The target is the extradiol ring-cleavage dioxygenase LigAB LigA subunit domain-containing protein, from bacteria.

Target sequence: MSLNAVEKVFWEFGTDPDRIAAFRADPDGYLAPYRLEPDERDMVKRVDLKALAERGVSTLLTMMVWPMLKGPEGMPFSYLEHMNGGVMPPFPGMPPQS

Starting minibinder sequence: DEFKKLKKEIKAALKKIKKTLKKLKKKSKKGNKREVELALFFLKWLRRQADKAKSSEFLIGILLFAIIMVNEVFEIIAKEEKKEN

Predicted complex (target, then binder):
């Protein structure tokens, strides 16, 4: 239901990068046409992908949008840290720091 | 030139991942085709980042993210097959 709306938002970010710029310029205006619950809208605005994934948003969608929204620098590590509650998880495939 | 070599190898690895995902999409049930299609969209974006990459660490990060993504696709498919049992 509203989960489909969150996933539609993310799908459209991934397929049309100009939408990300529009979203950044006016998040509430950009999100208004989507049938988002208020807490879902807030999570999208915060880019709280962990919370959205816990509600059942596709992990693949969260992987795709994270570096597009937060920037590509540090992309797998910053994503993994975010999804693990701010703590870097043990590997998959990550080289040790320092 | 070590950087150029790494870039070429990582782009080749991303191409192999694309080939694997396309085969997987062909074999997948309709619901899983959407997930594999999404992975292919993201991989296209990752390949563009690899083309623009200016550091070895960033290139390696791209490949690692692609591997994490592929693992997630396989996990989703494995869950679907278990449900069908």
């Amino acid at each position: 239901m509203s989960l489909n709306a969150v996933e539609k938002v993310f799908w459209e970010f991934g397929t049309d990068p100009d939408r990300i710029a529009a979203f950044r310029a006016d998040p509430d205006g950009y999100l208004a046409p989507y049938r988002l619950e208020p807490d879902e809208r807030d999570m999208v605005k915060r880019v709280d992908l962990k919370a959205l994934a816990e509600r059942g948003v596709s992990t693949l969608l969260t992987m795709m949008v994270w570096p597009m929204l937060k920037g590509p620098e540090g992309m797998p590590f910053s994503y993994l840290e975010h999804m693990n509650g701010g703590v870097m998880p043990p590997f998959p495939g990550m080289p040790p720091q320092s | 030139d070590e950087f150029k070599k790494l870039k070429k190898e990582i782009k080749a690895a991303l191409k192999k991942i694309k080939k694997t995902l396309k085969k997987l999409k062909k074999k997948s049930k309709k619901g899983n085709k959407r997930e594999v299609e999404l992975a292919l969209f993201f991989l296209k974006w990752l390949r563009r980042q690899a083309d623009k990459a200016k550091s070895s660490e960033f290139l390696i990060g791209i490949l690692l993210f692609a591997i994490i993504m592929v693992n997630e696709v396989f996990e989703i498919i494995a869950k679907e097959e278990k449900k069908e049992n």

All structures and binding outcomes described here come from computational prediction, and none has been measured.

## Round 1: position 35

Mutating binder glutamate 35 to valine decreases predicted affinity. In helix 2, the glutamate hydrogen bonds to target Ser58 and rests against Leu60, whereas valine only grazes Leu60. The lost hydrogen bond, which a hydrocarbon side chain cannot supply, probably accounts for the decline. The starting design remains the parent sequence.

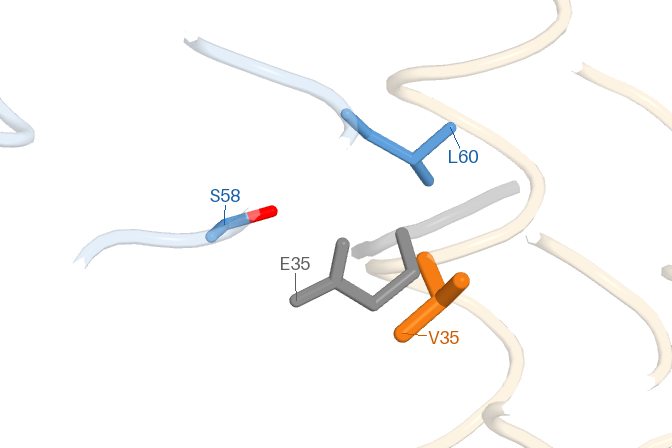
Glutamate 35 to valine near target Ser58 and Leu60, with the old side chain gray, the new one orange and target residues blue. Dashes in these pictures mark polar contacts in a single prediction; the text follows the consensus of the predictions, so the two can differ.

## Round 2: positions 42 and 65

Phenylalanine 42 to methionine, combined with phenylalanine 65 to glycine, is strongly disfavored by the calculation. In the parent, Phe42 in helix 2 covers target Met63, Met64 and Pro67, while Phe65 in helix 3 meets Met63, Pro67, Met75, Pro76 and Tyr79. The mutant cannot be placed reliably on the target. Removing both rings plausibly hollows out the hydrophobic center of the interface, and glycine may also destabilize the helix, but the two mutations cannot be judged separately.

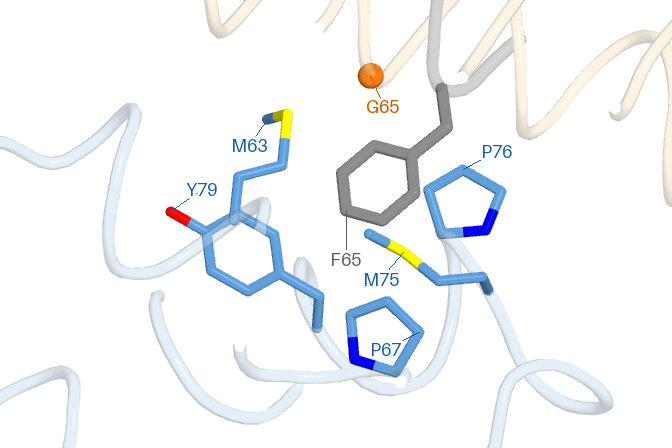
Phenylalanine 65 to glycine, with target Met63, Pro67, Met75, Pro76 and Tyr79.

## Round 3: position 64

Predicted affinity is essentially unchanged when leucine 64 becomes isoleucine. This helix 3 side chain shifts from target Phe77 to the neighboring Pro76, apparently trading one nonpolar contact for a comparable one. The parent keeps its leucine.

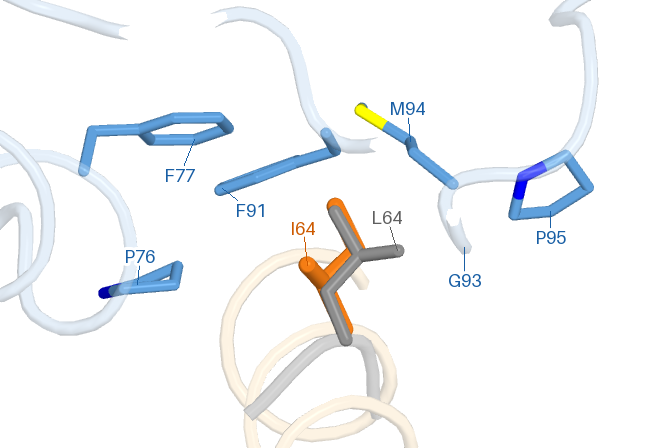
Leucine 64 to isoleucine, with nearby target residues including Pro76 and Phe77.

## Round 4: positions 58 and 76

Together, phenylalanine 58 to tyrosine and isoleucine 76 to valine lower predicted affinity. Both lie in binder helix 3. Tyrosine preserves the ring's contacts with target Pro72 and Met75, but the shorter valine no longer holds against target Leu60. Either that gap or the added hydroxyl could be responsible, and neither mutation is kept.

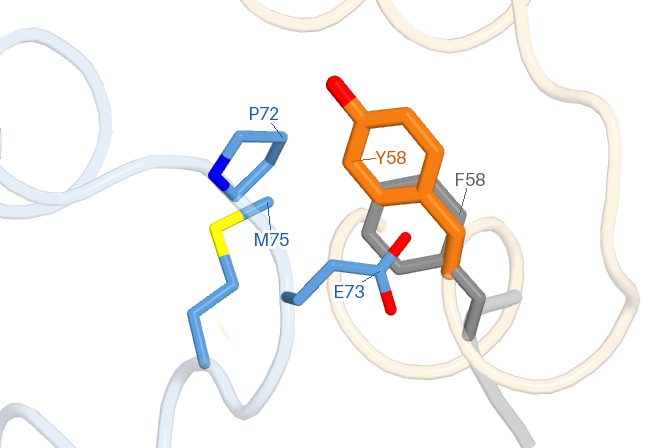
Phenylalanine 58 to tyrosine, with target Pro72, Glu73 and Met75.

## Round 5: positions 46 and 58

The calculation disfavors leucine 46 to methionine paired with phenylalanine 58 to tyrosine. Binder Tyr58 again lies against target Pro72 and Met75. In helix 2, the more flexible methionine gives up the leucine's contact with Met75, although binder Met69 gains one with target Met63. Tyrosine is common to this round and the previous one, but each also loses a hydrophobic contact, so the cause remains ambiguous.

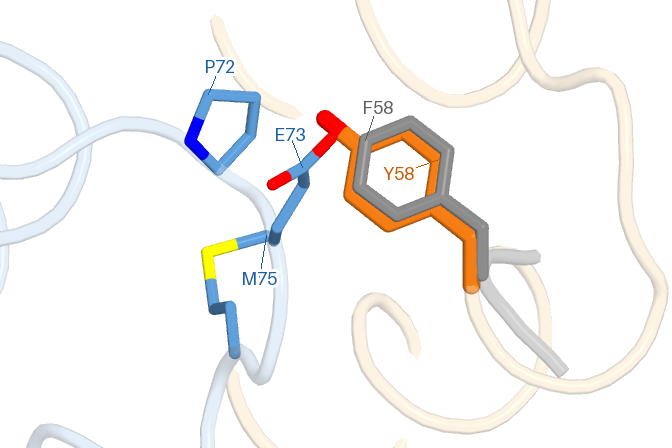
Target Pro72, Glu73 and Met75 around the phenylalanine 58 to tyrosine mutation.

## Round 6: position 10

Isoleucine 10 to valine is neutral in the calculation. Neither residue makes a lasting contact with the target from this site in helix 1, so removing a little bulk would be expected to matter little. The parent sequence stands.

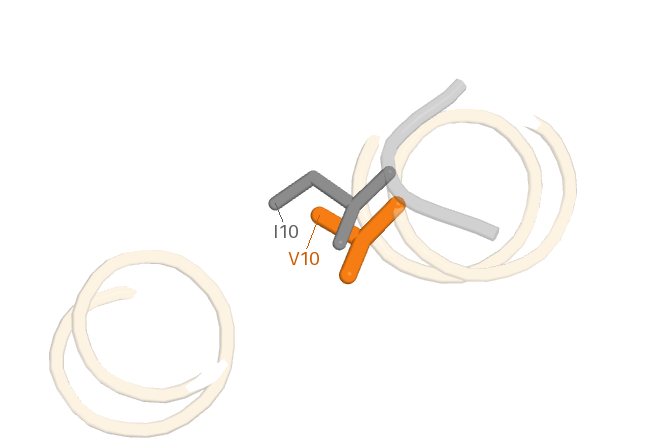
Isoleucine 10 to valine, with no target residue near enough to be drawn.

## Round 7: position 42

Predicted affinity falls with phenylalanine 42 to isoleucine. The new side chain retains target Met64 and picks up Leu60, but leaves Met63 and Pro67. Binder Leu38 also loses target Met64, and binder Glu72 loses Met63. A branched aliphatic group seems a poor substitute for a flat ring against these methionines, and the mutation is discarded.

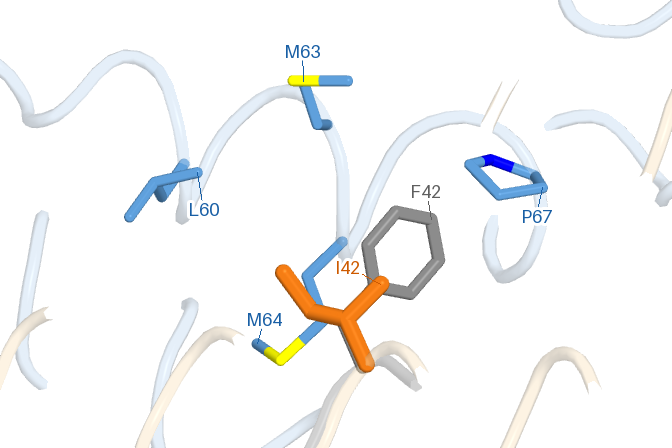
Phenylalanine 42 to isoleucine, with target Leu60, Met63, Met64 and Pro67.

## Round 8: position 41

With phenylalanine 41 changed to leucine, predicted affinity increases sharply. From helix 2, the phenylalanine reaches only target Thr15, whereas leucine contacts Gly14, Thr15 and Met64. Glycine leaves the target's helical backbone exposed, and the smaller leucine may settle against it more closely than a rigid ring can. This variant becomes the parent sequence.

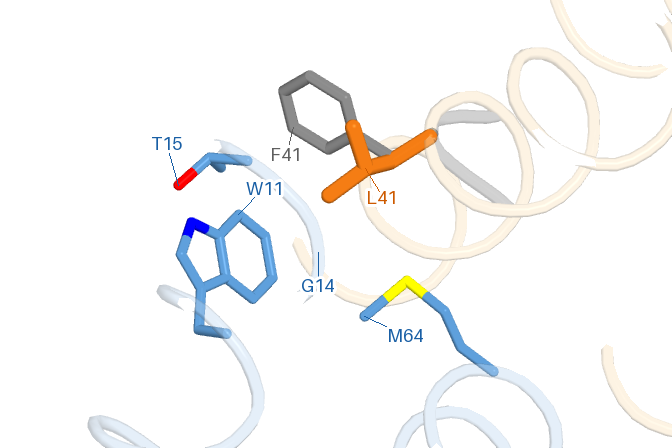
Phenylalanine 41 to leucine, with target Trp11, Gly14, Thr15 and Met64.

## Round 9: positions 42 and 68

Phenylalanine 42 to leucine with isoleucine 68 to phenylalanine produces a large decrease in predicted affinity. Binder Leu42 keeps target Met63 and Met64, and Phe68 in helix 3 extends from Met63 to Leu80 as well. Binder Trp45, however, loses target Met75. These modest shifts do not explain so large a drop, and the pair is set aside.

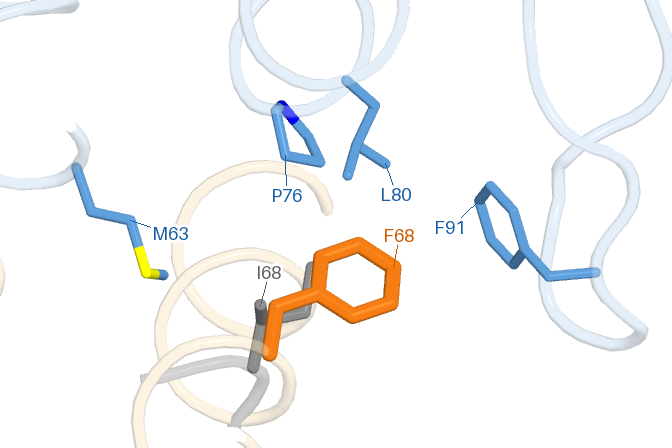
Isoleucine 68 to phenylalanine, with target Met63, Pro76, Leu80 and Phe91.

## Round 10: position 61

Glycine 61 to arginine is favored by the calculation. The glycine in helix 3 scarcely reaches target Pro76. Arginine lies along Met75, Pro76 and Phe77 and hydrogen bonds to the backbone of target Glu73. Its aliphatic stem and polar tip appear well matched to a nonpolar surface bordered by an accessible carbonyl. Elsewhere, binder Leu41 gains target Trp11, while binder Arg34 and Leu38 lose Trp11 and Met64, respectively. Arg61 joins Leu41 in the parent sequence.

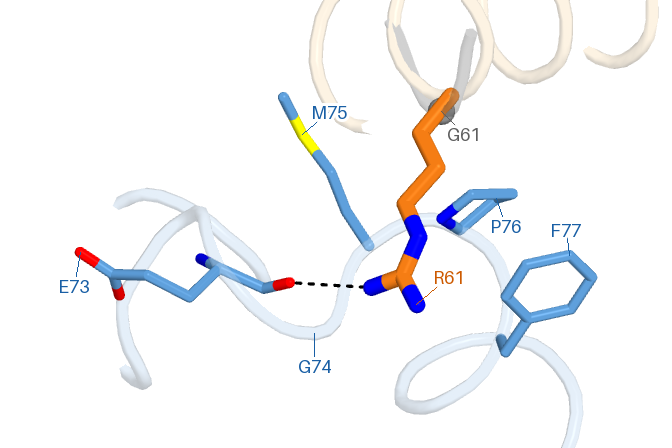
Glycine 61 to arginine, with target Glu73, Gly74, Met75, Pro76 and Phe77.

## Round 11: position 42

On its own, phenylalanine 42 to leucine greatly decreases predicted affinity. Leucine still touches target Met63 and Met64, and the only contact lost is between binder Gln49 and target Met75. The ring may provide a fit that a shared set of neighbors does not capture. This mutation could also account for the decline in round 9, leaving the effect of binder Phe68 unknown.

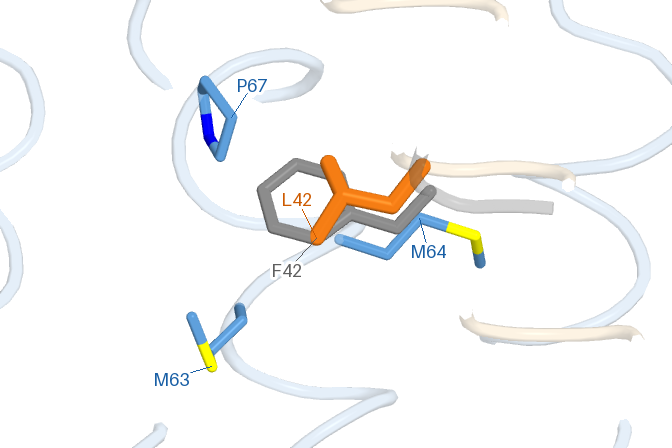
Phenylalanine 42 to leucine, with target Met63, Met64 and Pro67.

## Round 12: positions 39 and 65

The calculation strongly disfavors alanine 39 to valine together with phenylalanine 65 to tryptophan. Valine in helix 2 makes fuller contact with target Leu60. Tryptophan hydrogen bonds to the backbone of target Met63 and keeps the former neighbors except Pro67.

Other binder residues rearrange: Glu35 trades its hydrogen bond to target Ser58 for contact with Leu60, Phe42 moves from target Met63 to Pro67, Trp45 loses target Met75, and Arg34 regains target Trp11. The added bulk of either mutation may disturb the surrounding fit, and both are dropped.

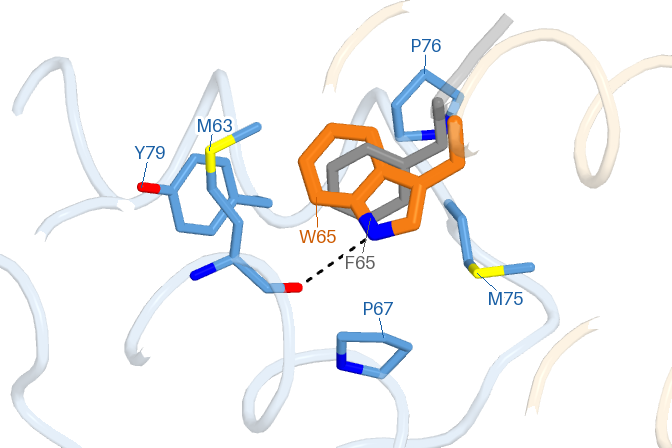
Phenylalanine 65 to tryptophan, with target Met63, Pro67, Met75, Pro76 and Tyr79.

## Round 13: positions 41 and 45

Predicted affinity decreases for leucine 41 to glutamine combined with tryptophan 45 to tyrosine. Glutamine retains target Trp11 but releases Gly14, Thr15 and Met64. Tyrosine, also in helix 2, keeps target Pro67, Met68 and Met75 but not Pro72, and binder Arg61 loses Met75. A polar amide in the site that suited leucine is a plausible cause, although this pair does not isolate it.

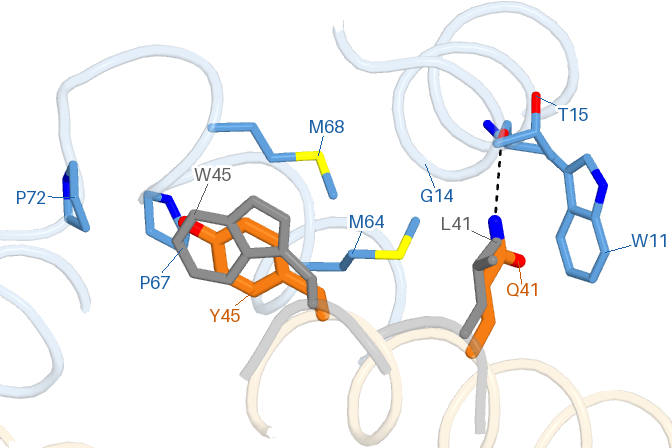
Leucine 41 to glutamine and tryptophan 45 to tyrosine, with target residues including Trp11, Thr15, Met64, Pro67 and Met68.

## Round 14: positions 41 and 61

Leucine 41 to valine with arginine 61 to phenylalanine is heavily disfavored by the calculation. No dependable binding arrangement emerges, so the new contacts cannot be described. Valine may be too short to span target Trp11, Gly14, Thr15 and Met64, and phenylalanine cannot reproduce the side-chain hydrogen bond to target Glu73. The parent retains Leu41 and Arg61.

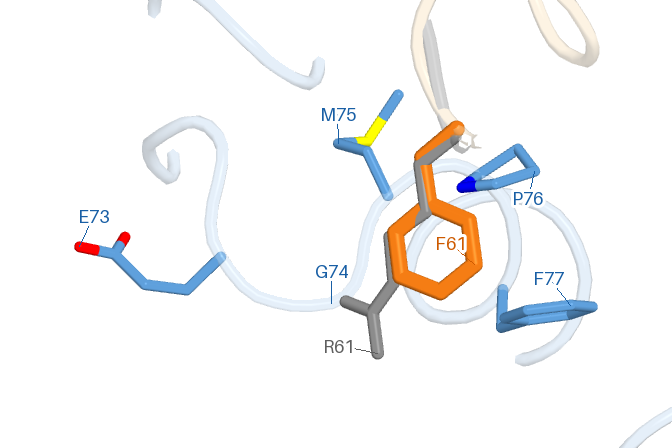
Arginine 61 to phenylalanine, with the target stretch from Glu73 to Phe77.

## Round 15: positions 38 and 45

Leucine 38 to isoleucine and tryptophan 45 to tyrosine jointly increase predicted affinity. Isoleucine in helix 2 meets the same target residues as leucine: Trp11, Leu60 and Leu61. Tyrosine again keeps target Pro67, Met68 and Met75 while giving up Pro72, and binder Glu72 gains a hydrogen bond to target Thr59. A subtle reseating of the helices may underlie the gain, which cannot be assigned to either mutation. Both enter the parent sequence, and the tolerance of tyrosine here points toward glutamine as the liability in round 13.

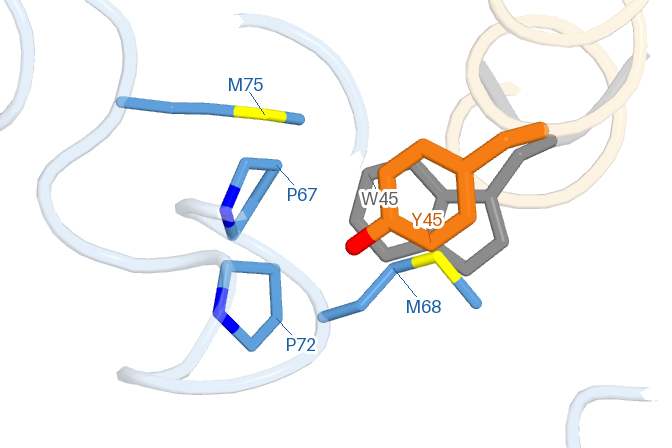
Tryptophan 45 to tyrosine, with target Pro67, Met68, Pro72 and Met75.

## Round 16: position 42

Changing phenylalanine 42 to alanine reduces predicted affinity. Alanine reaches target Met64 but not Met63. Binder Tyr45 gains a hydrogen bond to the backbone of target Pro67 while losing Met75, and binder Met69 replaces Ile68 against target Met63. These adjustments apparently do not make up for the ring. Leucine incurred a larger penalty in an earlier parent, suggesting that shape matters here beyond volume alone. Phe42 stays.

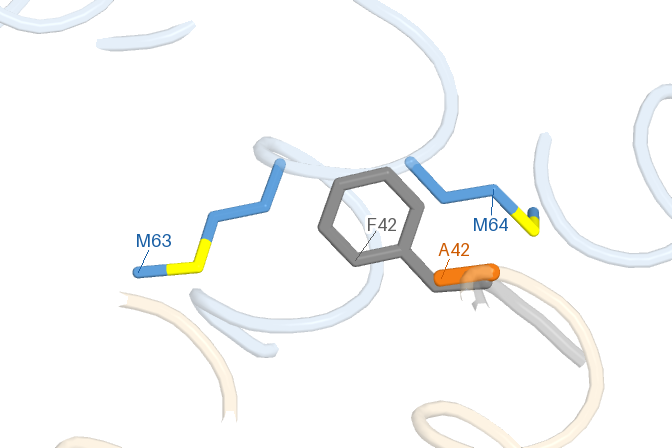
Phenylalanine 42 to alanine, with target Met63 and Met64.

## Round 17: position 45

Tyrosine 45 to phenylalanine leaves predicted affinity about where it was. Both rings contact target Pro67, Met68 and Met75, which suggests that the hydroxyl contributes little. Binder Arg61 exchanges its nonpolar contact with target Met75 for a hydrogen bond to that residue's backbone. Tyrosine remains in the parent.

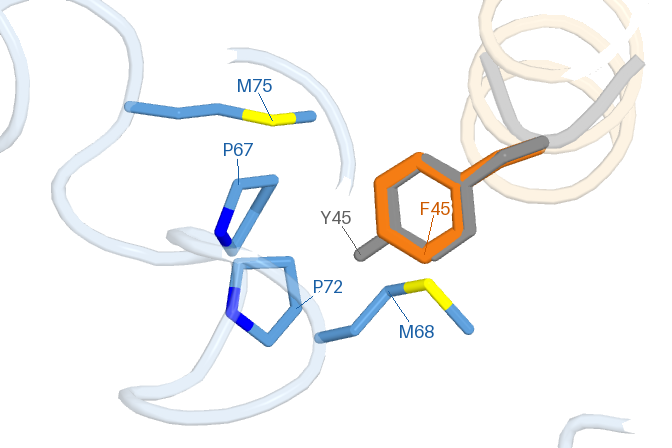
Tyrosine 45 to phenylalanine, with target Pro67, Met68, Pro72 and Met75.

## Round 18: position 62

The calculation is indifferent to isoleucine 62 to valine. In this parent, the helix 3 residue only brushes target Met75, and valine does the same, so there is probably little to lose. The mutation is not carried forward.

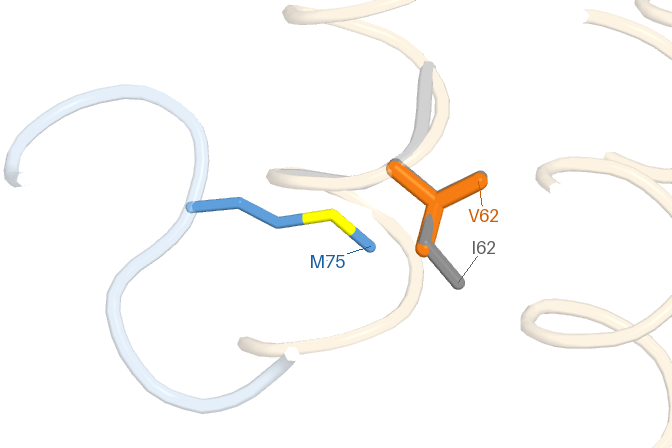
Isoleucine 62 to valine, with target Met75.

## Round 19: positions 1 and 58

Aspartate 1 to serine with phenylalanine 58 to leucine has no appreciable effect on predicted affinity. The binder's terminal residue makes no persistent target contact in either form. Leucine only skims target Pro72 and Met75, but binder Ile62 closes against Met75 and may compensate. The parent sequence is unchanged.

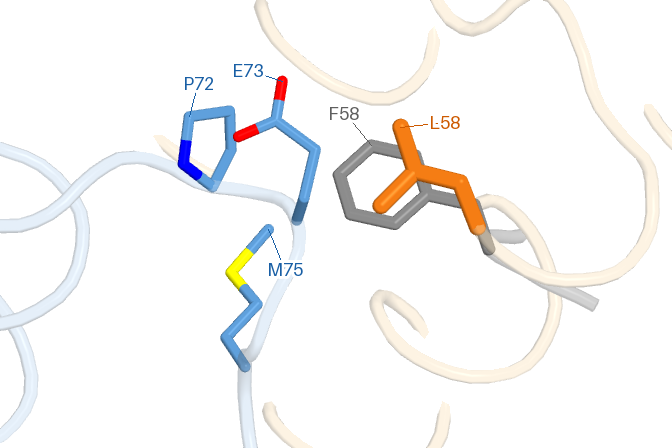
Phenylalanine 58 to leucine, with target Pro72, Glu73 and Met75.

## The final design

The best design is the parent established in round 15, carrying leucine 38 to isoleucine, phenylalanine 41 to leucine, tryptophan 45 to tyrosine and glycine 61 to arginine. Its interface is modelled with confidence, and its predicted affinity is far above that of the starting design.

Final sequence: DEFKKLKKEIKAALKKIKKTLKKLKKKSKKGNKREVEIALLFLKYLRRQADKAKSSEFLIRILLFAIIMVNEVFEIIAKEEKKEN

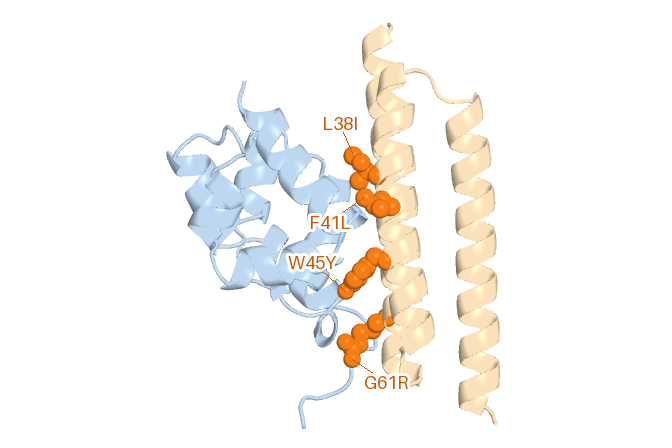
The final complex, with the target pale blue, the binder pale orange and side chains that differ from the start as orange spheres.

The predictions favor a closely fitted hydrophobic interface on binder helices 2 and 3. At its center, Phe42 covers target Met63 and Met64, and every replacement tried is disfavored. Binder Phe65 spans target Met63, Pro67, Met75, Pro76 and Tyr79 and also appears worth preserving, although it is only varied alongside other mutations. Position 41 favors leucine against target Trp11, Gly14, Thr15 and Met64. Position 45 accepts tyrosine or phenylalanine over target Pro67, Met68 and Met75, and the Tyr45 and Ile38 pair is favored over the original residues.

Around this core, the modelled binder places polar groups where they have partners. Arg61 reaches the backbone of target Glu73 while covering Met75 through Phe77, Glu35 hydrogen bonds to target Ser58, Glu72 bonds to target Thr59, and Arg34 forms a salt bridge with target Glu7. Binder positions 10, 62 and 64 tolerate the conservative changes tried, and position 58 tolerates leucine in the one pairing tested.

The calculations argue most directly against removing the ring at binder position 42 or the hydrogen bond at position 35, and against phenylalanine at 41 or glycine at 61. Evidence from paired mutations also cautions against glutamine or valine at 41, glycine or tryptophan at 65, tyrosine at 58, and loosening the hydrophobic contacts at 46 and 76.